# Recognition of a Bacteroidota phosphoesterase by a minibinder

The target is a phosphoesterase from Bacteroidota, possibly a single domain of the full protein. Its site combines strands and loops that present exposed backbone alongside aromatic and aliphatic side chains. The binder is a 93-residue miniprotein.

Target sequence: MKKIGILSDTHGFIDEKIVNFFSECNEIWHAGDIGDTSIFNKFNNKIIRAVNGNIDGTIIKLKFPEFVFFECENHKILIIHIAIQFGKYNKYTEKLIQKYSPSILVCGHSHILKVYYDKKNNFLFINPGATGKQGFHVVRTALRMNIDKDKISDLEIIELPKH

Starting binder sequence: MDFSKEPIKITRNMKKLKEFAKEFPKIAKAAKKAVKELGTDLTLEDLKKMWKKYGVTDKDLEKFKKKAVKEFNLDPDMSASELVYRFIDQLFQ

This is the structural model for those sequences.
Amino acid sequence: MKKIGILSDTHGFIDEKIVNFFSECNEIWHAGDIGDTSIFNKFNNKIIRAVNGNIDGTIIKLKFPEFVFFECENHKILIIHIAIQFGKYNKYTEKLIQKYSPSILVCGHSHILKVYYDKKNNFLFINPGATGKQGFHVVRTALRMNIDKDKISDLEIIELPKH
Amino acid sequence: MDFSKEPIKITRNMKKLKEFAKEFPKIAKAAKKAVKELGTDLTLEDLKKMWKKYGVTDKDLEKFKKKAVKEFNLDPDMSASELVYRFIDQLFQ
């Protein structure tokens, strides 16, 4: 069983409430717009799976790729920062979905927390929303869940004020 | 739980965006048309061309920016058209 913390769009900001929310997590998945790698300092004992986003500078783009694909238990994970544009998967993401056949897709960028099962593509779609203070969101969010073989359980959302 | 077998849908922050959009009906109308015509290929430059077609003035855009910056604590140096472009992308999620 793996305990997973999922966040995105930190834009260089993280606080102790998020650190504590992820305290039992084995892995941290970050869907981009990291802002500053210092946001990972409190997670040094955990596996970090992260991608760069559109606001990330050269240093972050050298450390983290545009997408990652990996296995966790019996699930195949694709993380990409910009997956949806104007309500549809962009062409790049469609190619990655076809190539890798993920069972979980994680993205960010929209700052909209959204979790649902994509029946057409047969994966769980996850956008954890924005954990940072910048953007059109009014509530900062992140989520955690457990993966045990095929079973996904104990999905929990933390909601924090933007201010 | 097995999300592949259950009708799960959870969302956050969408209601506030929809409420904010109601205050700017010219911009919302132009945006809906642009998204319908161009979909994922919609660019900021395409959206700027739509302003003239739907009577969206510089005053309309600056009013949007002023209120959005205050309500969402946004970067005041970002252009009004760029802010609207990002807002529309989020609204259609």
């Amino acid at each position: 069983m793996k305990k997973i913390g999922i966040l995105s769009d930190t834009h260089g900001f993280i606080d102790e409430k998020i650190v504590n929310f992820f305290s039992e997590c084995n892995e941290i998945w970050h869907a981009g717009d990291i802002g500053d790698t210092s946001i990972f300092n409190k997670f040094n004992n955990k596996i970090i799976r992260a991608v760069n986003g559109n606001i990330d500078g050269t240093i972050i783009k050298l450390k983290f790729p545009e997408f990652v694909f990996f296995e966790c238990e019996n699930h195949k994970i694709l993380i990409i920062h910009i997956a949806i544009q104007f309500g549809k998967y962009n062409k790049y993401t469609e190619k990655l979905i076809q190539k890798y056949s993920p069972s979980i897709l994680v993205c960010g960028h929209s700052h909209i927390l959204k979790v649902y099962y994509d029946k057409k593509n047969n994966f769980l779609f996850i956008n954890p929303g924005a954990t940072g203070k910048q953007g059109f969101h009014v509530v900062r969010t992140a989520l955690r869940m457990n993966i045990d073989k095929d079973k996904i359980s104990d999905l929990e959302i933390i909601e924090l004020p933007k201010h | 739980m097995d999300f592949s077998k259950e009708p799960i849908k959870i969302t956050r922050n969408m209601k506030k965006l929809k409420e904010f959009a109601k205050e700017f009906p010219k911009i919302a109308k132009a945006a809906k048309k642009a998204v319908k015509e161009l979909g994922t290929d919609l660019t900021l430059e395409d959206l700027k061309k739509m302003w003239k077609k739907y009577g969206v003035t510089d005053k309309d855009l600056e009013k949007f920016k002023k209120k959005a910056v205050k309500e969402f604590n946004l970067d005041p140096d970002m252009s009004a058209s760029e802010l609207v472009y990002r807002f529309i992308d989020q609204l259609f999620q």

At the outset, the binder's N-terminal loop lies against target L113 and V115, and its first helix meets the target segment from F136 to V139. Its fifth helix spans target F86, S110 and F136.

Every structure and every verdict on binding here comes from computed prediction, not measurement. Each variant is built on, and compared with, the reference: the best design up to that point.

## 1. E6S, R12K and L83A

For E6S, R12K and L83A together, the model expects binding to hold. In the first helix, binder R12 has a salt bridge to target E159 and a backbone hydrogen bond with target L113; lysine gives these up and rests against target V139. Binder position 6 has no stable contact either way, and A83 only grazes target F136. New packing elsewhere, including binder F3 on target V115, may offset the losses. The starting design remains the reference.

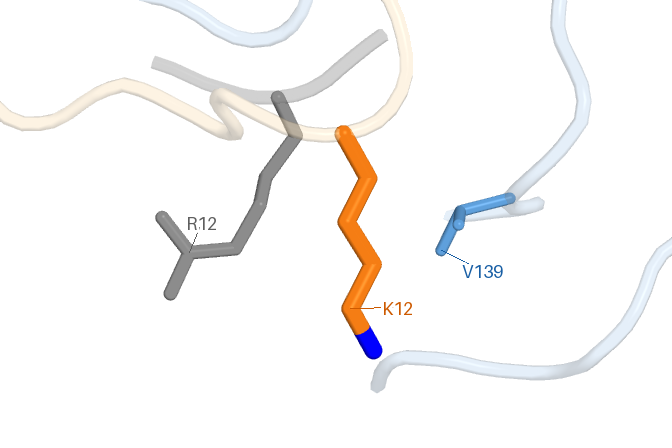
R12K near target V139, with the old binder overlaid on the new pose, the old side chain gray, the new one orange and target residues blue. Here and below, any dashes link polar atoms that lie close in one sampled model; the text counts only contacts that most of the models share.

## 2. I10N, L83A and F92E

Versus the reference, the variant with I10N, L83A and F92E is predicted to bind better. The binder's N-terminal loop changes register: N10 pairs its backbone with target L113 and hydrogen-bonds to target E159, while binder I8 takes over the pairing with target V115. In the fifth helix, E92 still touches target F86 but loses a backbone bond to target G87, and A83 again only grazes target F136. The new register is a plausible, though unisolated, source of the gain. All three changes are carried forward.

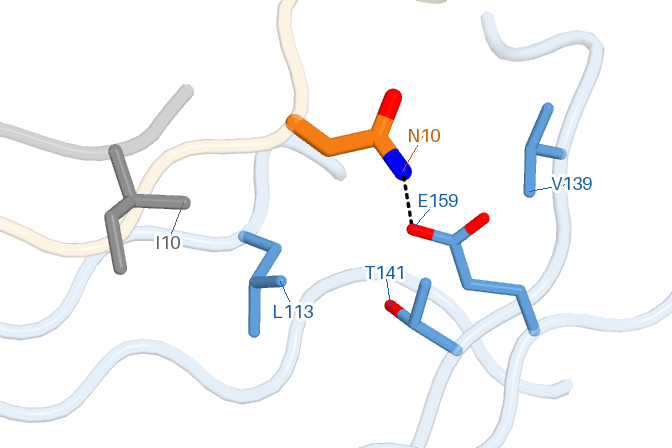
I10N among target L113, V139, T141 and E159, with the old binder overlaid on the new pose.

## 3. N13G and L74F

If the binder takes on N13G and L74F, its predicted engagement with the target is severely impaired. Binder N13, in the first helix, hydrogen-bonds to the backbone of target V138 and V139. Glycine has no amide side chain to do so and may also loosen the helix. Binder F74 keeps leucine's contacts with target G135 and F136, so suspicion falls mainly on position 13. Neither change is kept.

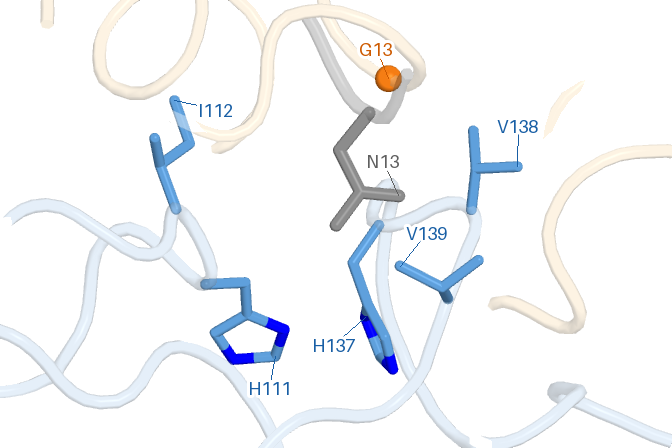
N13G beside target H111, I112, H137, V138 and V139.

## 4. K9V, N10W and F87V

In the computation, K9V, N10W and F87V appear to compromise binding. Binder W10 retains the backbone pairing with target L113 but not the hydrogen bond to target E159. Binder V9 and V87 keep their partners, target K114 and F136, yet binder F64 and A68 lose touch with the F136 ring. Either the missing polar contact or the thinner packing could be responsible. The reference stands.

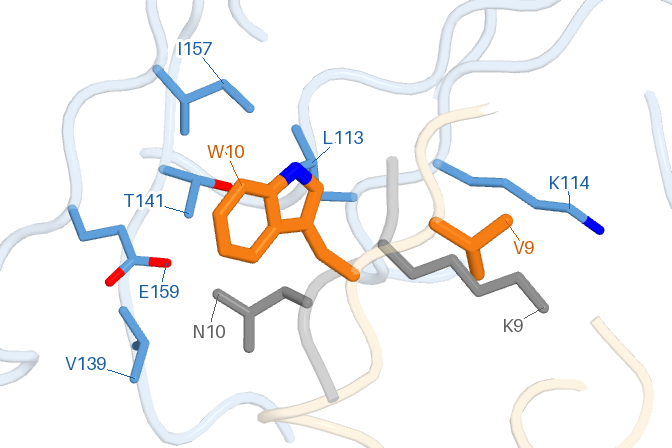
N10W and K9V with target residues including L113, K114 and E159.

## 5. P7T, L17F and Q93K

For P7T, L17F and Q93K, the model expects binding to fall sharply. The binder's terminal Q93 lies against target I84 and S110, whereas lysine finds no settled partner. Binder T7 still meets target Y116, and F17 in the first helix adds contact with target I112. The detached terminus is one likely cause, although the bulkier F17 might also disturb its neighbors, since binder hydrogen bonds to target G135 and F136 disappear. The changes are dropped.

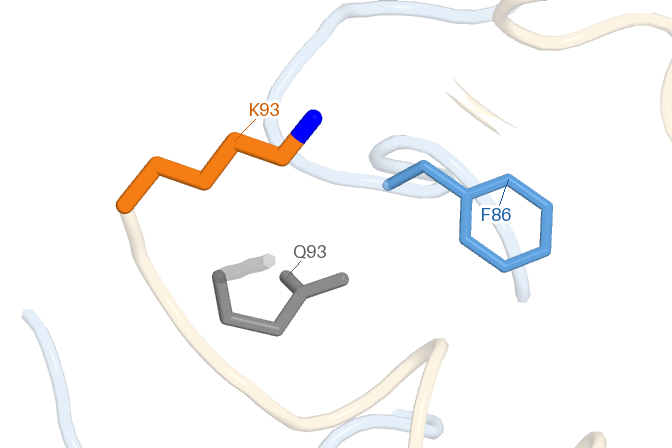
Q93K and target F86, with the old binder overlaid on the new pose.

## 6. F3Y and Q90Y

Compared with the reference, F3Y with Q90Y binds worse in the model. In the N-terminal loop, Y3 keeps most of phenylalanine's packing but loses target Y117. In the fifth helix, Y90 trades hydrogen bonds to the backbone of target S110 and F136 for bonding to target H109. Its ring may crowd this region, as binder F72 also loses its backbone bond with target G135. The reference is unchanged.

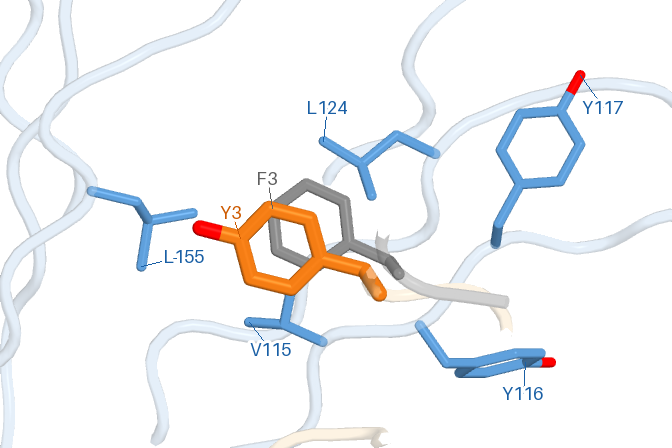
F3Y against target V115, Y116, Y117, L124 and L155.

## 7. L74P and F87I

With L74P and F87I, the binder's engagement is expected to be enhanced. Both new side chains remain against target F136. Around the proline, binder N73 gains a backbone hydrogen bond with target G135 and binder M78 reaches target F136, although binder L17 and F64 leave that ring. Proline restricts backbone rotation and may hold this loop in a suitable shape, but its effect cannot be separated from that of I87. Both changes enter the reference.

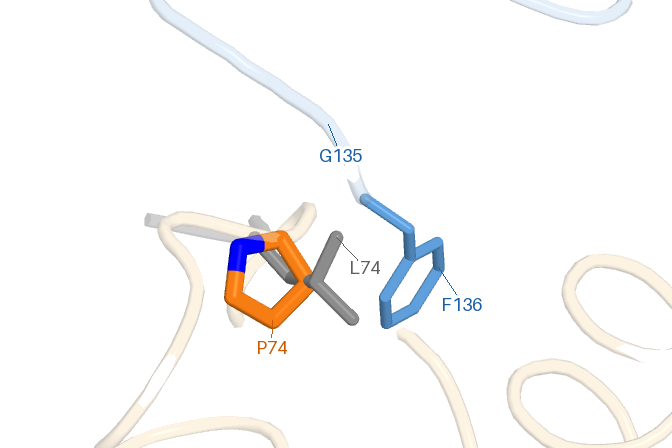
L74P beside target G135 and F136.

## 8. T40Q and M78I

By prediction, T40Q and M78I appear to be neutral. Both sit in binder loops. Q40 stays against target K88 and adds a hydrogen bond to the backbone of target Y89, while I78 replaces methionine on target F136. Packing lost elsewhere, on target H109 and I84, may cancel any benefit from the new bond. Neither change is adopted.

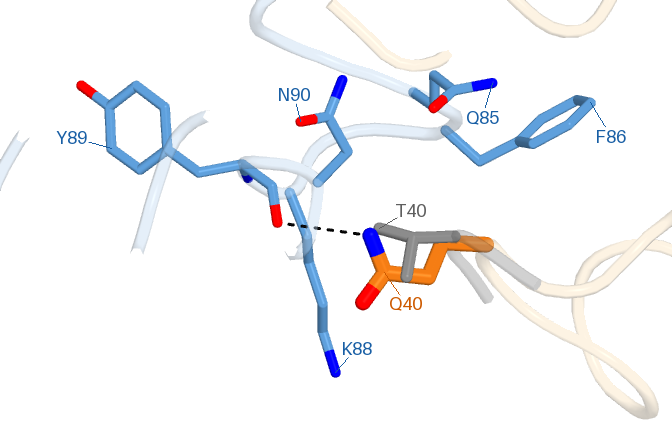
T40Q near target Q85, F86, K88, Y89 and N90.

## 9. D75A and E92R

For D75A and E92R, the model expects binding to stay level. Binder loop position 75 only brushes target Q134 with either side chain. Binder R92 leans on target F86 as glutamate does, which suggests that charge matters little there. Binder N73 loses its hydrogen bonds to the target, perhaps compensated by a new bond between binder F72 and target K162. The reference stays.

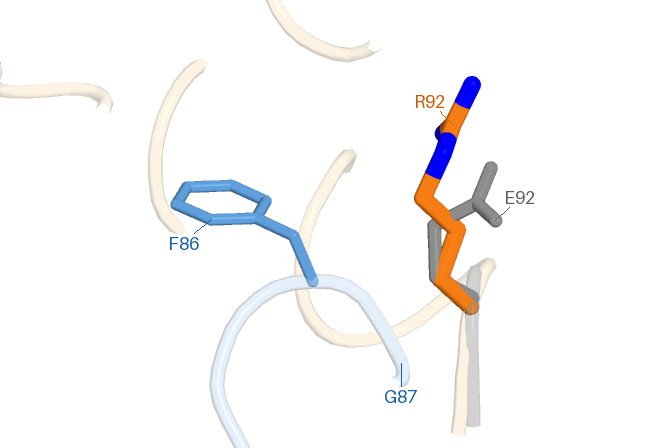
E92R beside target F86 and G87.

## 10. K9L and F72T

Against the reference, K9L with F72T is predicted to bind far worse. Leucine removes a positive binder charge close to target K114, which ought to be harmless or helpful. However, the binder's loop residue F72 spans target F136, H137 and V138, and the small threonine reaches only F136. Losing this aromatic cover probably contributes, as may the N-terminal loop's lost packing on target L113 and I157. The pair is discarded.

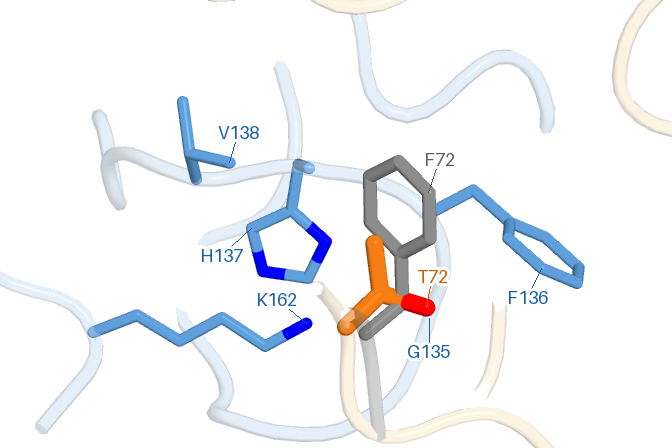
F72T with target G135, F136, H137, V138 and K162.

## 11. N13W and Q90L

If the binder acquires N13W and Q90L, its modeled engagement is greatly impaired. Binder W13 touches target I112 and F136 through V138, but lacks asparagine's hydrogen bonds to the target backbone. Binder K16 and F72 also come away from target V138. Binder L90 likewise keeps packing while forfeiting hydrogen bonds. Hydrophobic bulk seems a poor substitute for the polar fit at position 13, and neither change survives.

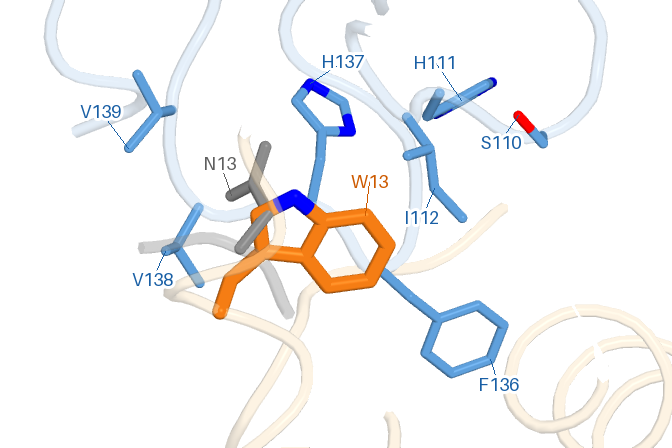
N13W among target residues including I112, F136, H137, V138 and V139.

## 12. M1W, N13V and Q93E

In the model, M1W, N13V and Q93E appear to compromise binding badly. At the binder's ends, W1 adds a backbone bond with target I152, and E93 hydrogen-bonds to target S110 but leaves target I112 and K114. Binder V13, though close to asparagine in size, only skims the target loop and makes no hydrogen bond to it. This again implicates the lost amide. The reference is retained.

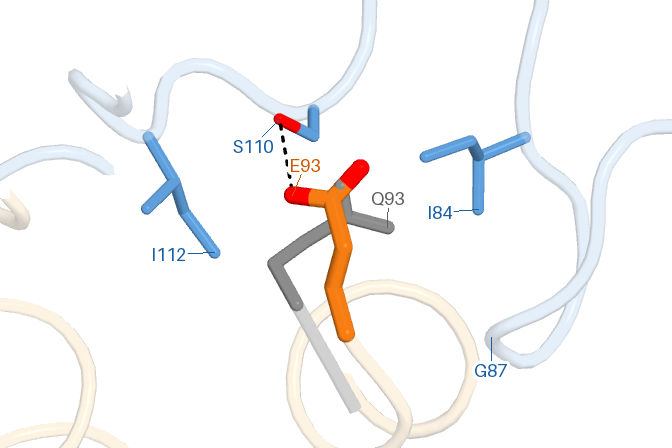
Q93E near target I84, G87, S110 and I112.

## 13. A28V and Q90A

For A28V and Q90A, the model expects binding to rise. Binder position 28, in the second helix, has no lasting target contact before or after. Binder A90 surrenders glutamine's hydrogen bonds to target S110 and F136 and scarcely reaches the surface, so the local contacts do not explain the gain. Elsewhere, binder N10 regains its bond to target E159, lost in variant 7, and binder T40 meets target F86. Reduced crowding or better internal packing are both possible causes. Both changes are carried forward.

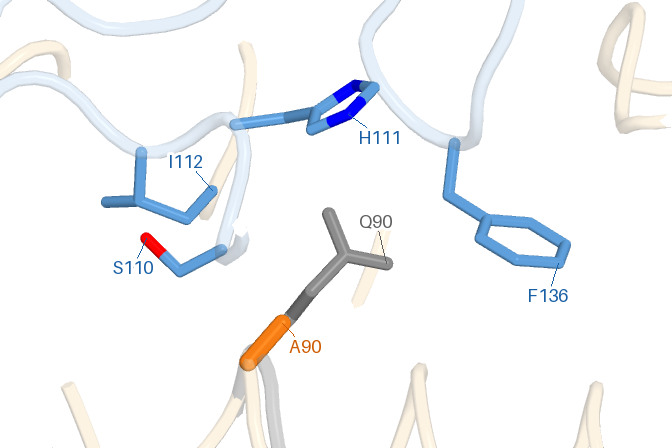
Q90A facing target S110, H111, I112 and F136.

## 14. E92F and Q93F

Versus the reference, E92F with Q93F is predicted to bind about equally well. Binder F92 stays on target F86. Binder F93 preserves glutamine's contacts, including the backbone bond to target K114, and extends to target F125 and N127. The terminus evidently has room for a ring, but the wider contact brings no clear computed advantage. The reference does not change.

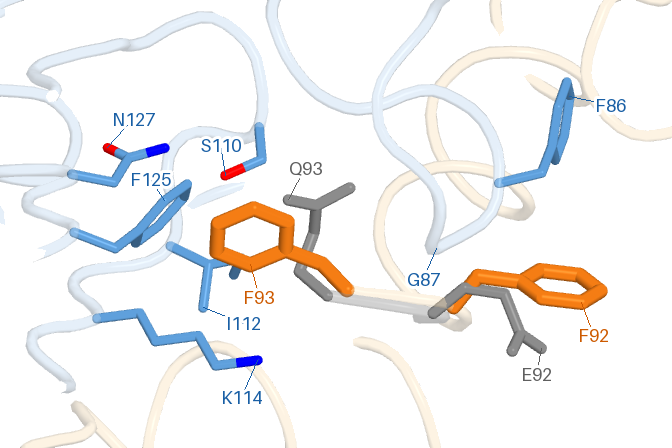
Q93F and E92F with target residues including F86, I112, K114, F125 and N127.

## 15. T40G, N73A and P74N

With T40G, N73A and P74N, engagement is expected to be severely impaired. In the reference, binder T40 rests on target F86 and K88, binder N73 hydrogen-bonds to target K133 and G135, and binder P74 contacts target F136. The variant cannot be placed reliably on the target, so its contacts are unknown. Adding glycine and removing proline may make both binder loops too flexible. None of the changes is kept.

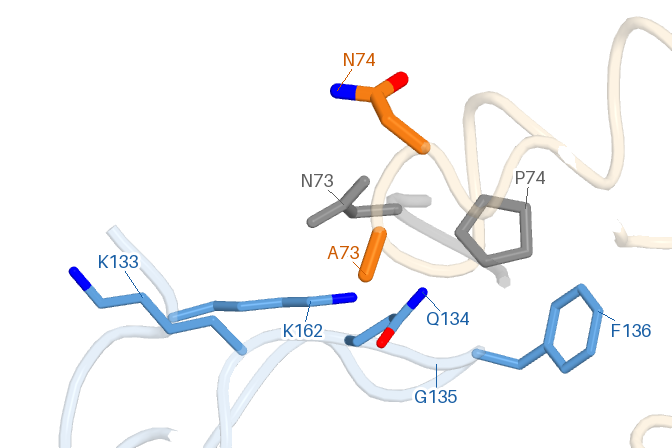
N73A and P74N near target K133 to F136 and K162, with the variant overlaid on the earlier design's pose.

## 16. T40Q, R86Y and I87W

As computed, T40Q, R86Y and I87W appear to weaken binding. In the fifth helix, binder Y86 loses arginine's hydrogen bond to the backbone of target H109. Binder W87 still contacts target F136, but binder M78 and A83 no longer do, perhaps displaced by the indole. Binder Q40 shifts from target F86 to Q85; since T40Q is tolerated in variant 8, the helix changes are the likelier cause. The variant is set aside.

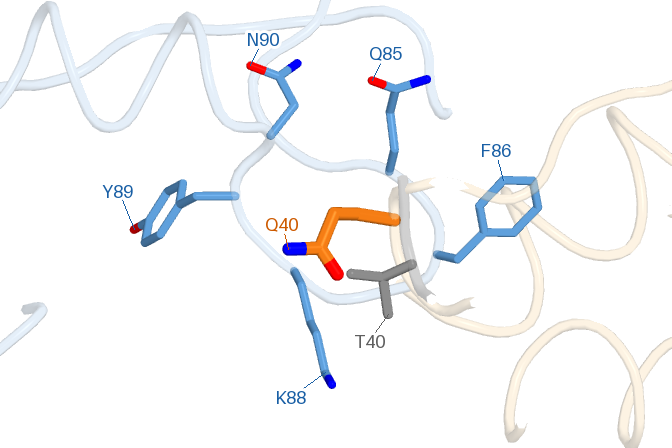
T40Q alongside target Q85, F86, K88, Y89 and N90.

## What the target asks of a binder

The best design overall is variant 13, predicted to bind far better than the start and with a confidently modeled interface. It carries I10N, A28V, L74P, L83A, F87I, Q90A and F92E.

Final binder sequence: MDFSKEPIKNTRNMKKLKEFAKEFPKIVKAAKKAVKELGTDLTLEDLKKMWKKYGVTDKDLEKFKKKAVKEFNPDPDMSASEAVYRIIDALEQ

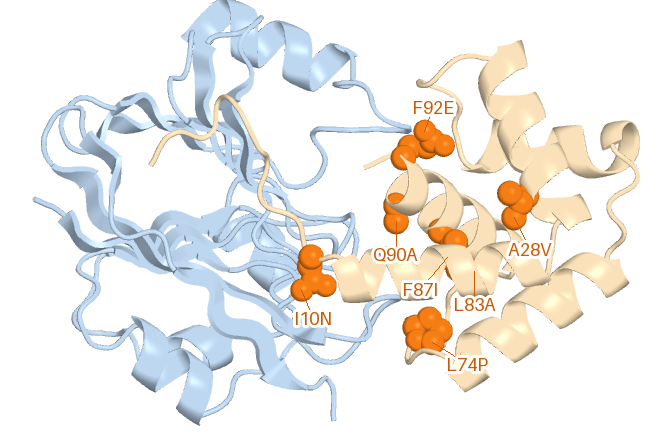
The whole final complex, with the target pale blue, the binder pale orange and side chains that differ from the start as orange spheres.

Because the changes come in groups, preferences at single positions are inferences. The predictions favor a binder that satisfies the target's exposed backbone. The strongest case is binder N13, which bonds to target V138 and V139: every variant replacing it, whether with glycine, valine or tryptophan, fares far worse. Binder I8 and N10 pair with target V115 and L113, and asparagine at 10 can also reach target E159.

The predictions also favor nonpolar cover for the target's loop phenylalanines. Target F136 is surrounded by the binder's aromatic F72, rigid P74 and medium-sized M78 and I87, with binder N73 and R86 bonding to backbone nearby. Target F86 is met by binder V35, L42, Y85 and I88.

Binder position 90 does best in a design with alanine, position 92 accepts either charge or a ring, and position 93 accepts glutamine or phenylalanine. The models argue against replacing binder N13, shrinking F72 or loosening the contact loops, and more tentatively against tryptophan at 87, an aromatic ring at 90 or a charged side chain at 93.